Mutations in an antibody Fv designed against a DUF6585 family protein

The target was a DUF6585 family protein from Actinomycetes, possibly a single domain of it.

Target sequence: MQRAVTDAQLPQALAALQAGHRLVFGELWMTWFEVGSPRKSGPWTQVNQVSISDGRLSVDVVGRWFALTSALVSDIPNFLIFEALATHLSRVHGGSRH

Starting Fv, with each chain numbered sequentially: VH: EVQLVESGGGLVQPGGSLRLSCAASGFTISDYEMHWVRQAPGKGLEWVASIDLEEDSISYADSVKGRFTISADTSKNTAYLQMNSLRAEDTAVYYCARGHIYISGDGTSLFFPYWGQGTLVTVSS VL: DIQMTQSPSSLSASVGDRVTITCRASQSIYNLLAWYQQKPGSAPSLLIYSASILQSGVPSRFSGSRSGTDFTLTISSLQPEDFATYYCQQSYSGSPLTFGQGTKVEIK

Predicted structure:
């Protein structure tokens, strides 16, 4: 049930990104080309991985000790959409590998 | 809503001291770089100082090094600029600004999406 | 220190004109440059970062480009609210932050 709702919303969110819209998920945001928070941002080409640990989502950058952004899952509205999009866009843009 | 409100400006004699305050709301200052940028009357912008409590780093422009001290009080969500040994050339509107870091393959860039309205410091006899 | 030289120092233009402002860095700064708009009595407002990326909420008539150490801010069709002073700002890693001296855009 929740997966089916997420699947239905994901194509609409992807279309919005492809149309050049910025999507906002609490403090986090993304476009087709970029992901960010209020403090830090960068292009998907710099994203190494998107991971979840101890209830936090992290968007990690290539060759860095720190995350580009990190947030509690409970603080991310539409978290499942964010995670699916971030995983997809980092893969599509071929985020830089070591 | 992010807001930055400067205060503490005024008229002071050369050699005097002032402390500027930057009260922040809508975010926690210890999570960001906080900066002071000044603008002399009719002139351009000059970066003055920065503090990043997360990275535990402080920097100053050469023109103010040794005379100015940047600090923060996280309990009041306020950054400060202590200005000592003031000179006529320190006369300016002082803005506080919140830094943002953009990480790219060419390096990192720092720019300011949020500014206060400024506070005027006049240093004259 | 990195010097940022803006040209022209001022210009006069009419509503609807295409306006171009140039900023030249004294050394390579890659794309580490931002553009700001400042109106009298107000703080600067961010327009563009990383040479060409438009800040959220900034009208699409603003654009930025880079050719080597030359950076250009373009306003494709000048509007009444665009009469202001414009500043470039570099933040090359390991150098102090510096601003250009400004370009004033005035009503013709």
């Amino acid at each position: 049930m929740q997966r089916a709702v997420t699947d239905a919303q994901l194509p609409q969110a992807l279309a919005a990104l492809q149309a050049g819209h910025r999507l906002v998920f609490g403090e986090l945001w993304m476009t087709w080309f970029e992901v960010g928070s209020p403090r830090k941002s960068g292009p998907w080409t710099q994203v190494n991985q998107v991971s979840i640990s101890d209830g936090r989502l992290s968007v990690d950058v290539v060759g860095r000790w720190f995350a580009l952004t990190s947030a509690l899952v409970s603080d991310i509205p539409n978290f499942l959409i964010f995670e699916a999009l971030a995983t997809h866009l980092s893969r599509v843009h071929g985020g830089s590998r070591h | 809503e992010v807001q930055l409100v400067e205060s503490g400006g005024g008229l002071v004699q050369p050699g005097g001291s002032l402390r500027l305050s930057c009260a922040a709301s809508g975010f926690t200052i210890s999570d960001y770089e906080m900066h002071w940028v000044r603008q002399a009357p009719g002139k351009g912008l000059e970066w003055v100082a920065s503090i990043d409590l997360e990275e535990d780093s402080i920097s100053y422009a050469d023109s103010v090094k040794g005379r100015f001290t940047i600090s923060a009080d996280t309990s009041k969500n306020t950054a400060y600029l202590q200005m000592n040994s003031l000179r006529a050339e320190d006369t300016a509107v002082y803005y506080c600004a919140r830094g943002h870091i953009y990480i790219s393959g060419d390096g990192t860039s720092l720019f300011f999406p949020y500014w206060g309205q400024g506070t005027l410091v006049t240093v004259s006899s | 220190d990195i010097q940022m030289t803006q040209s022209p120092s001022s210009l006069s233009a009419s509503v609807g004109d295409r306006v171009t402002i140039t900023c030249r860095a004294s050394q390579s700064i890659y794309n580490l440059l931002a553009w700001y708009q400042q109106k009298p009595g107000s703080a600067p407002s961010l327009l563009i970062y990383s040479a060409s990326i438009l800040q959220s909420g900034v009208p699409s008539r603003f654009s930025g480009s880079r050719s080597g150490t030359d950076f250009t801010l373009t306003i494709s069709s000048l509007q009444p609210e665009d009469f202001a002073t414009y500043y470039c700002q570099q933040s090359y890693s390991g150098s102090p932050l510096t601003f250009g001296q400004g370009t004033k855009v005035e009503i013709k």

All structures and binding effects described here were computed, and none is an experimental measurement.

The first variant changed heavy Tyr102 to Asn in CDR-H3. The starting design had no reliable pose, so the tyrosine's contacts were unknown. The variant was predicted to bind worse and was dropped. It too lacked a dependable pose, leaving the result unexplained.

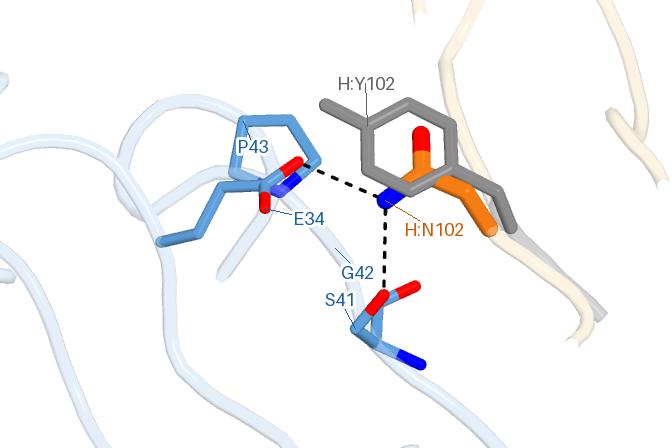
Heavy Tyr102 to Asn near target Glu34, Ser41, Gly42 and Pro43, with the old side chain gray, the new one orange and target residues blue. These views use one predicted model apiece and draw its polar contacts as dashes; the text counts only contacts that most of the models share.

Next, heavy Ile103, also without assignable contacts, was changed to Leu. Predicted binding was worse, and the starting design remained the running best. The pose stayed too uncertain to suggest why.

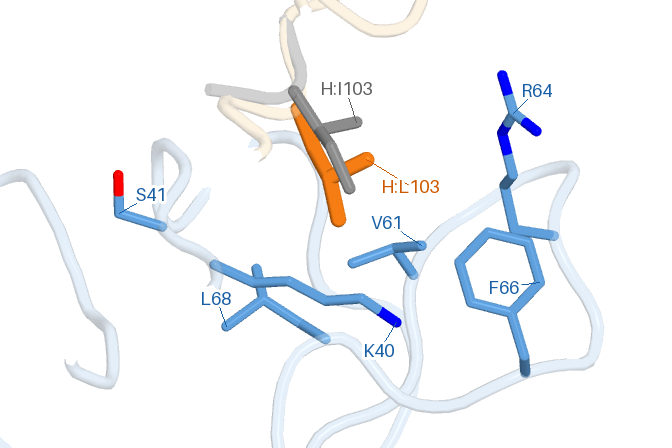
Heavy Ile103 to Leu, with target Lys40, Ser41, Val61, Arg64, Phe66 and Leu68.

Light Ser93 to Leu altered CDR-L3, where contacts were likewise unknown. This variant was predicted to bind worse and was discarded, again with no trustworthy pose to interpret.

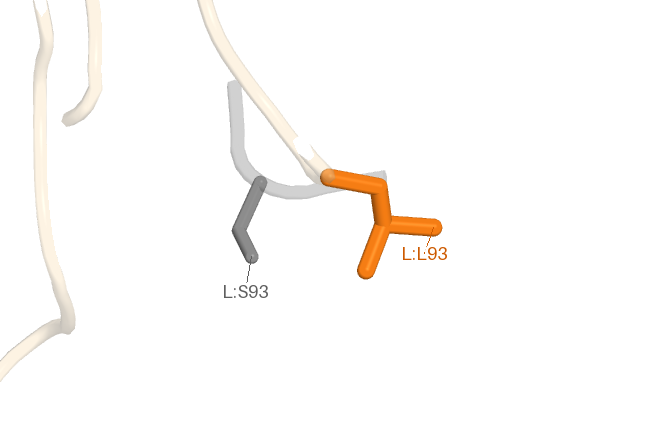
Light Ser93 to Leu, with no target residue close enough to draw.

Heavy Tyr32 to Phe removed a hydroxyl from a CDR-H1 residue whose partners were undetermined. The variant was predicted to bind far better and became the running best. A pose now emerged, with the phenylalanine against target Pro38 and Arg39. A plain aromatic ring probably suited this loop because it could lie on proline and the arginine's carbon chain without burying a polar group.

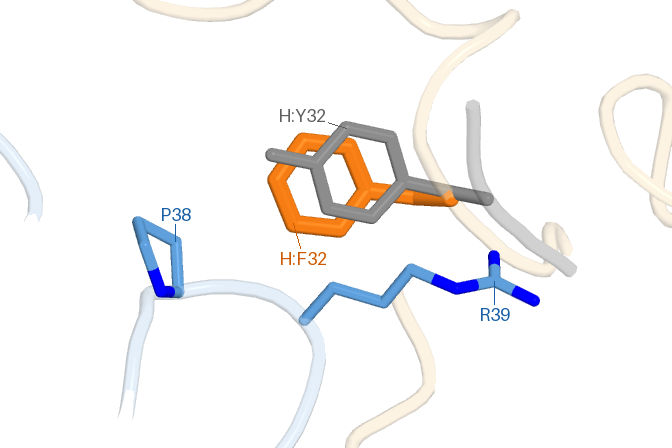
Heavy Tyr32 to Phe, with target Pro38 and Arg39.

Heavy Ile103 to Pro was combined with light Tyr49 to His. The isoleucine had made a backbone-to-backbone hydrogen bond with target Ser41 and rested on Phe66 and Leu68, while the framework tyrosine had hydrogen-bonded to target Glu34. Predicted binding was far worse, so neither mutation was kept. The pose became unreliable again. Proline lacks a backbone NH and may have disrupted pairing with the target strand, although the histidine could have contributed.

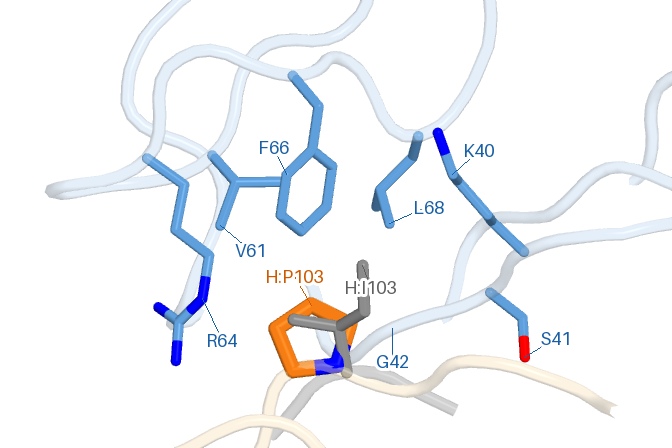
Heavy Ile103 to Pro, with target Lys40, Ser41, Gly42, Val61, Arg64, Phe66 and Leu68.

The next variant changed heavy Ser104 to Thr and heavy Thr108 to Asp. Both original residues had only grazed target Arg64, the serine also brushing Pro43 and Gln46. The pair was predicted to bind better and was carried forward. Heavy Thr104 hydrogen-bonded through its backbone to target Arg64, and heavy Asp108 formed a salt bridge with it. Charge pairing plausibly helped, but the two effects were not separated.

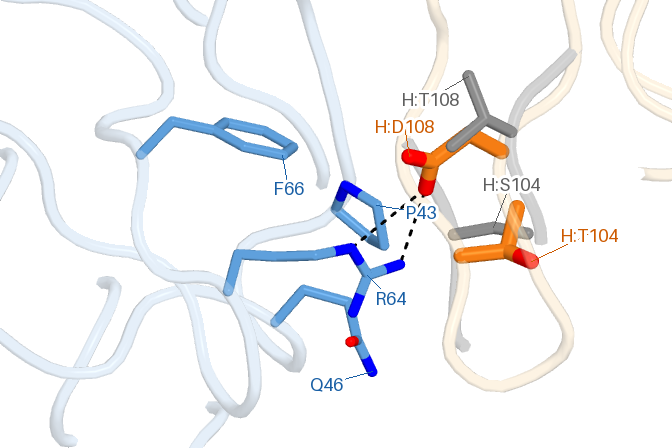
Heavy Ser104 to Thr and Thr108 to Asp, with target Pro43, Gln46, Arg64 and Phe66.

In CDR-H2, heavy Asp52 to Trp accompanied heavy Glu55 to Gln. The aspartate had formed a salt bridge with target Arg39, and the glutamate had lightly touched Arg39 and Trp65. Predicted binding was about the same, and the running best stood. The tryptophan lay against target Arg39, while the glutamine had no persistent partner. Ring packing may have offset the lost salt bridge.

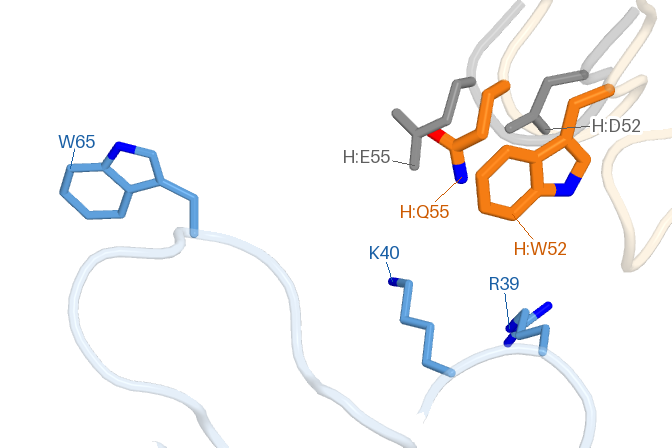
Heavy Asp52 to Trp and Glu55 to Gln, with target Arg39, Lys40 and Trp65.

Heavy Asp52 to Arg and heavy Asp108 to Pro replaced the salt-bridge partners of target Arg39 and Arg64, respectively. This variant was predicted to bind far worse and was set aside. Both new residues hardly reached those arginines, and the backbone hydrogen bonds from heavy Asp31 to target Arg39 and heavy Thr104 to target Arg64 disappeared. Removing both acids while adding a positive charge probably suited this basic surface poorly.

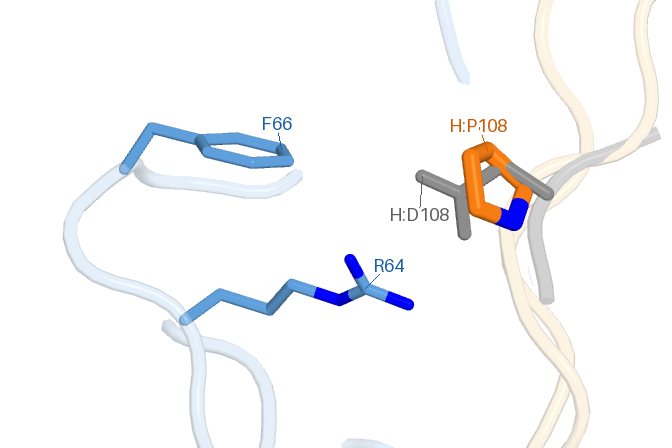
Heavy Asp108 to Pro, with target Arg64 and Phe66.

Heavy Gly99, which had no lasting target contact, was changed to Val, and heavy Gly105, which skimmed target Gln46, to Lys. The variant was predicted to bind better and became the running best. The valine still made no stable contact, while the lysine's backbone hydrogen-bonded to target Gln46. Heavy Ile103 gained packing on target Phe66, and heavy Gly107 a backbone hydrogen bond to target Arg64. Replacing flexible glycines may have steadied CDR-H3.

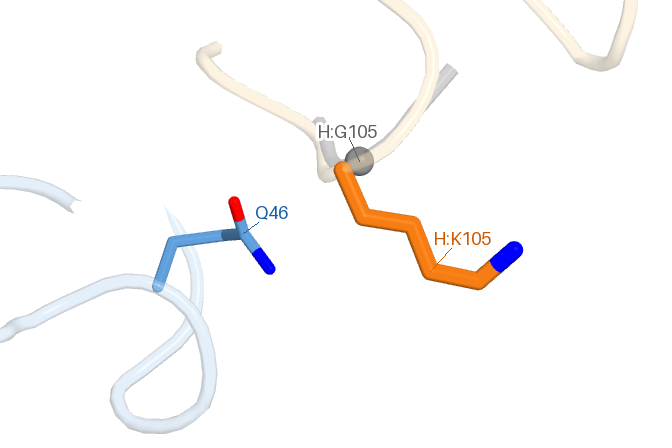
Heavy Gly105 to Lys, with target Gln46.

Heavy Asp31 to His was paired with light Ile53 to Asn in CDR-L2. The aspartate's backbone had hydrogen-bonded to target Arg39, and the isoleucine had sat at the edge of target Glu34. Predicted binding improved, and both mutations were retained. Their own contacts were unchanged and did not explain the gain. Elsewhere, heavy Glu55 acquired a salt bridge with target Lys40 and packed against Arg39 and Phe66, while heavy Ile103 left that phenylalanine. This rearrangement may have been responsible.

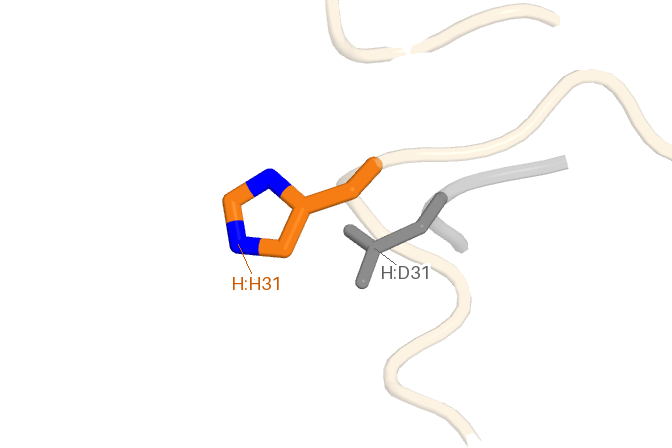
Heavy Asp31 to His, with no target residue close enough to draw.

Another variant returned heavy Phe32 to Tyr and shortened heavy Glu55 to Asp. The ring had rested on target Pro38 and Arg39, and the glutamate had bridged to Arg39 and Lys40 while packing on Arg39 and Phe66. It was predicted to bind worse and was not kept. The tyrosine preserved the ring contacts, but the aspartate only brushed target Trp65, and heavy Ile103 regained target Phe66. The shorter acid probably could not reach the basic residues, though the restored hydroxyl, disfavored earlier, may also have mattered.

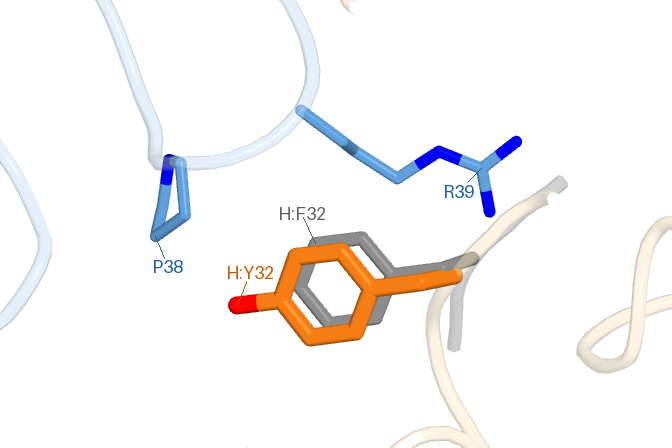
Heavy Phe32 to Tyr, with target Pro38 and Arg39.

Heavy Phe32 to Trp, at the same target Pro38 and Arg39 site, came with heavy Tyr102 to Leu. The tyrosine had hydrogen-bonded to target Glu34 and lain across Glu34, Ser41, Gly42 and Pro43. Far worse binding was predicted, and the running best was unchanged. The tryptophan kept its predecessor's partners, but the leucine only grazed target Ser41 and Gly42, and heavy His100 lost its hydrogen bond to the target Ser41 backbone. Losing the tyrosine's flat ring and hydroxyl was the likelier cause.

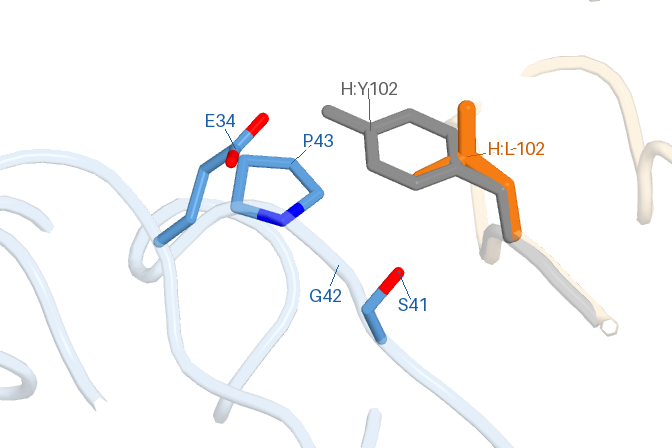
Heavy Tyr102 to Leu, with target Glu34, Ser41, Gly42 and Pro43.

Heavy Glu33 to Gly was tested with heavy Ile103 to Phe. The glutamate had marginal contact with target Arg39, while the isoleucine packed among target Lys40, Gln46, Val61 and Leu68 and paired with the Ser41 backbone. The variant was predicted to bind worse and was dropped. The glycine stayed marginal, and the phenylalanine kept the pairing but traded target Gln46 for Arg64. Heavy Lys105 recovered a backbone hydrogen bond to target Gln46, which had lapsed in the running best. A poorer fit for the ring, or the loss of an acid near target Arg39, could have accounted for the decline.

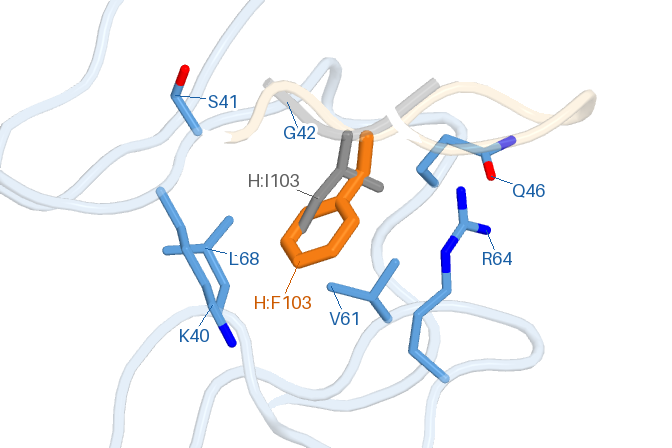
Heavy Ile103 to Phe, with target Lys40, Ser41, Gly42, Gln46, Val61, Arg64 and Leu68.

Heavy Glu55 to Pro replaced the partner of target Arg39, Lys40 and Phe66, while heavy Val99 to Leu enlarged a residue with no regular contact. Predicted binding was worse, and neither was adopted. The proline held no contact, and the leucine just reached target Arg39. Light Tyr49 regained its hydrogen bond to target Glu34, but heavy Ile103 lost target Gln46 and heavy Gly107 its bond to target Arg64. The missing salt bridges probably contributed.

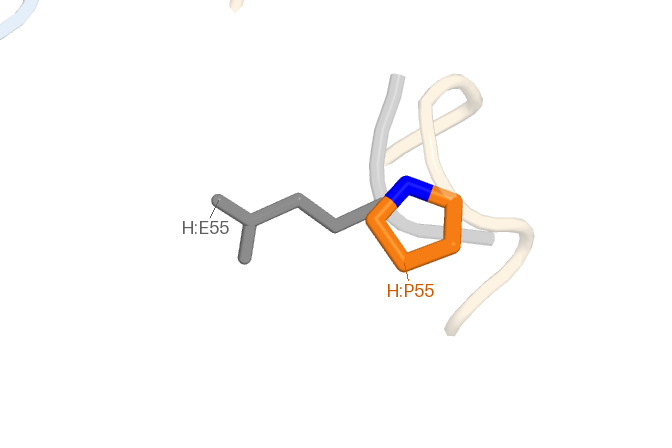
Heavy Glu55 to Pro, with the old binder laid onto the new pose and no target residue close enough to draw.

Heavy Ile101 to Val trimmed a residue that packed on target Lys40 and made backbone-to-backbone hydrogen bonds with Arg39 and Ser41. The variant was predicted to bind about equally well, and the isoleucine stayed. Valine preserved all these contacts, suggesting that the extra carbon added little.

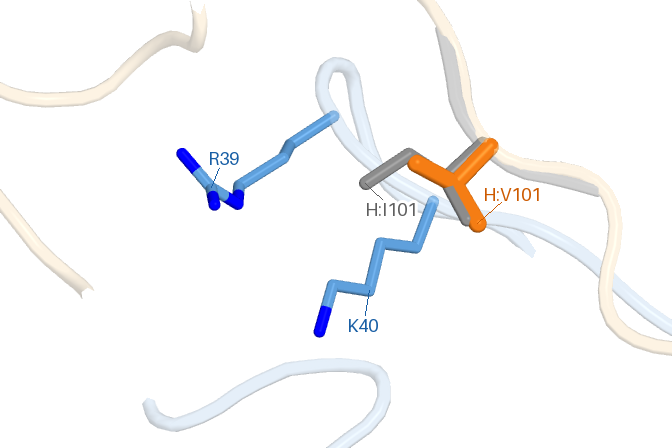
Heavy Ile101 to Val, with target Arg39 and Lys40.

Heavy Ile101 to Tyr was combined with heavy Tyr102 to Met, changing the residues that lay on target Lys40 and across target Glu34 and Ser41 to Pro43. The variant was predicted to bind far worse and was discarded. Heavy Tyr101 kept the backbone pairing but left target Lys40, and the methionine lost the Glu34 hydrogen bond and Ser41 packing. Heavy Glu55 lost its salt bridges and its packing on target Arg39. These losses apparently outweighed new contacts from heavy His100 to target Ser41 and light Tyr49 to target Glu34.

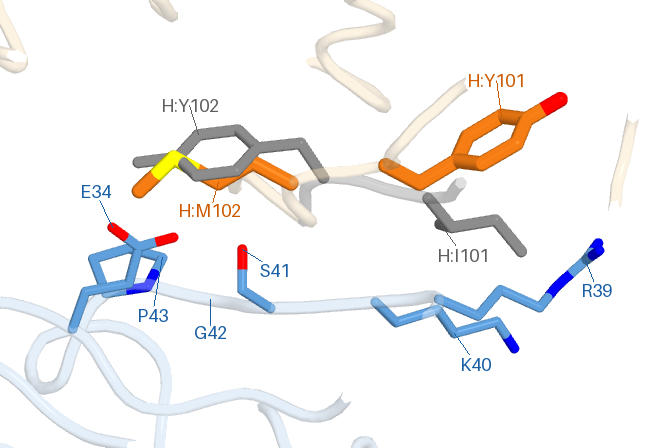
Heavy Ile101 to Tyr and Tyr102 to Met, with target Glu34, Arg39, Lys40, Ser41, Gly42 and Pro43.

The best design overall carried heavy His31, Phe32, Val99, Thr104, Lys105 and Asp108, with light Asn53. It had a confident modelled interface and was predicted to bind far better than the start.

Final Fv: VH: EVQLVESGGGLVQPGGSLRLSCAASGFTISHFEMHWVRQAPGKGLEWVASIDLEEDSISYADSVKGRFTISADTSKNTAYLQMNSLRAEDTAVYYCARVHIYITKDGDSLFFPYWGQGTLVTVSS VL: DIQMTQSPSSLSASVGDRVTITCRASQSIYNLLAWYQQKPGSAPSLLIYSASNLQSGVPSRFSGSRSGTDFTLTISSLQPEDFATYYCQQSYSGSPLTFGQGTKVEIK

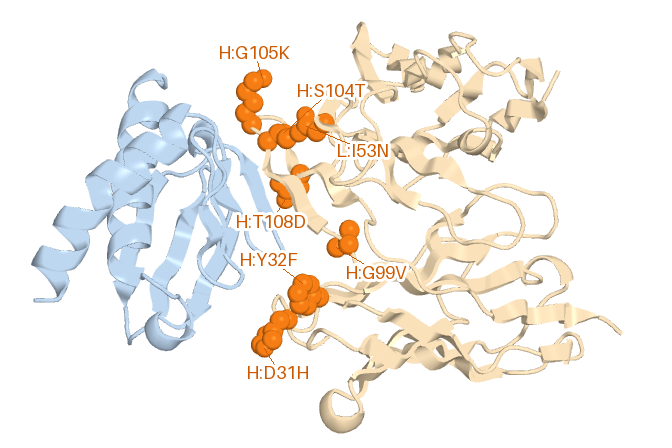
The final complex, with the target pale blue, the binder pale orange and side chains that differ from the start as orange spheres.

The predictions favored a heavy-chain interface in which CDR-H3 paired with the target backbone at Arg39 and Ser41, supported by hydrogen bonds from heavy Arg98 and His100, which were never varied. They favored Ile or Val at heavy 101 against target Lys40, Tyr at heavy 102 reaching target Glu34, Ile at heavy 103 against target Val61 and Leu68, and Phe at heavy 32 on target Pro38 and Arg39. Acids suited the basic residues: heavy Glu55 for target Arg39 and Lys40, heavy Asp108 for Arg64, and heavy Asp52 for Arg39, where Trp also appeared tolerable. Although mostly tested in pairs, the changes to avoid were proline at heavy 55, 103 or 108, a shorter acid at heavy 55, a positive charge at heavy 52, a bulky ring at heavy 101 or 103, and loss of the tyrosine at heavy 102.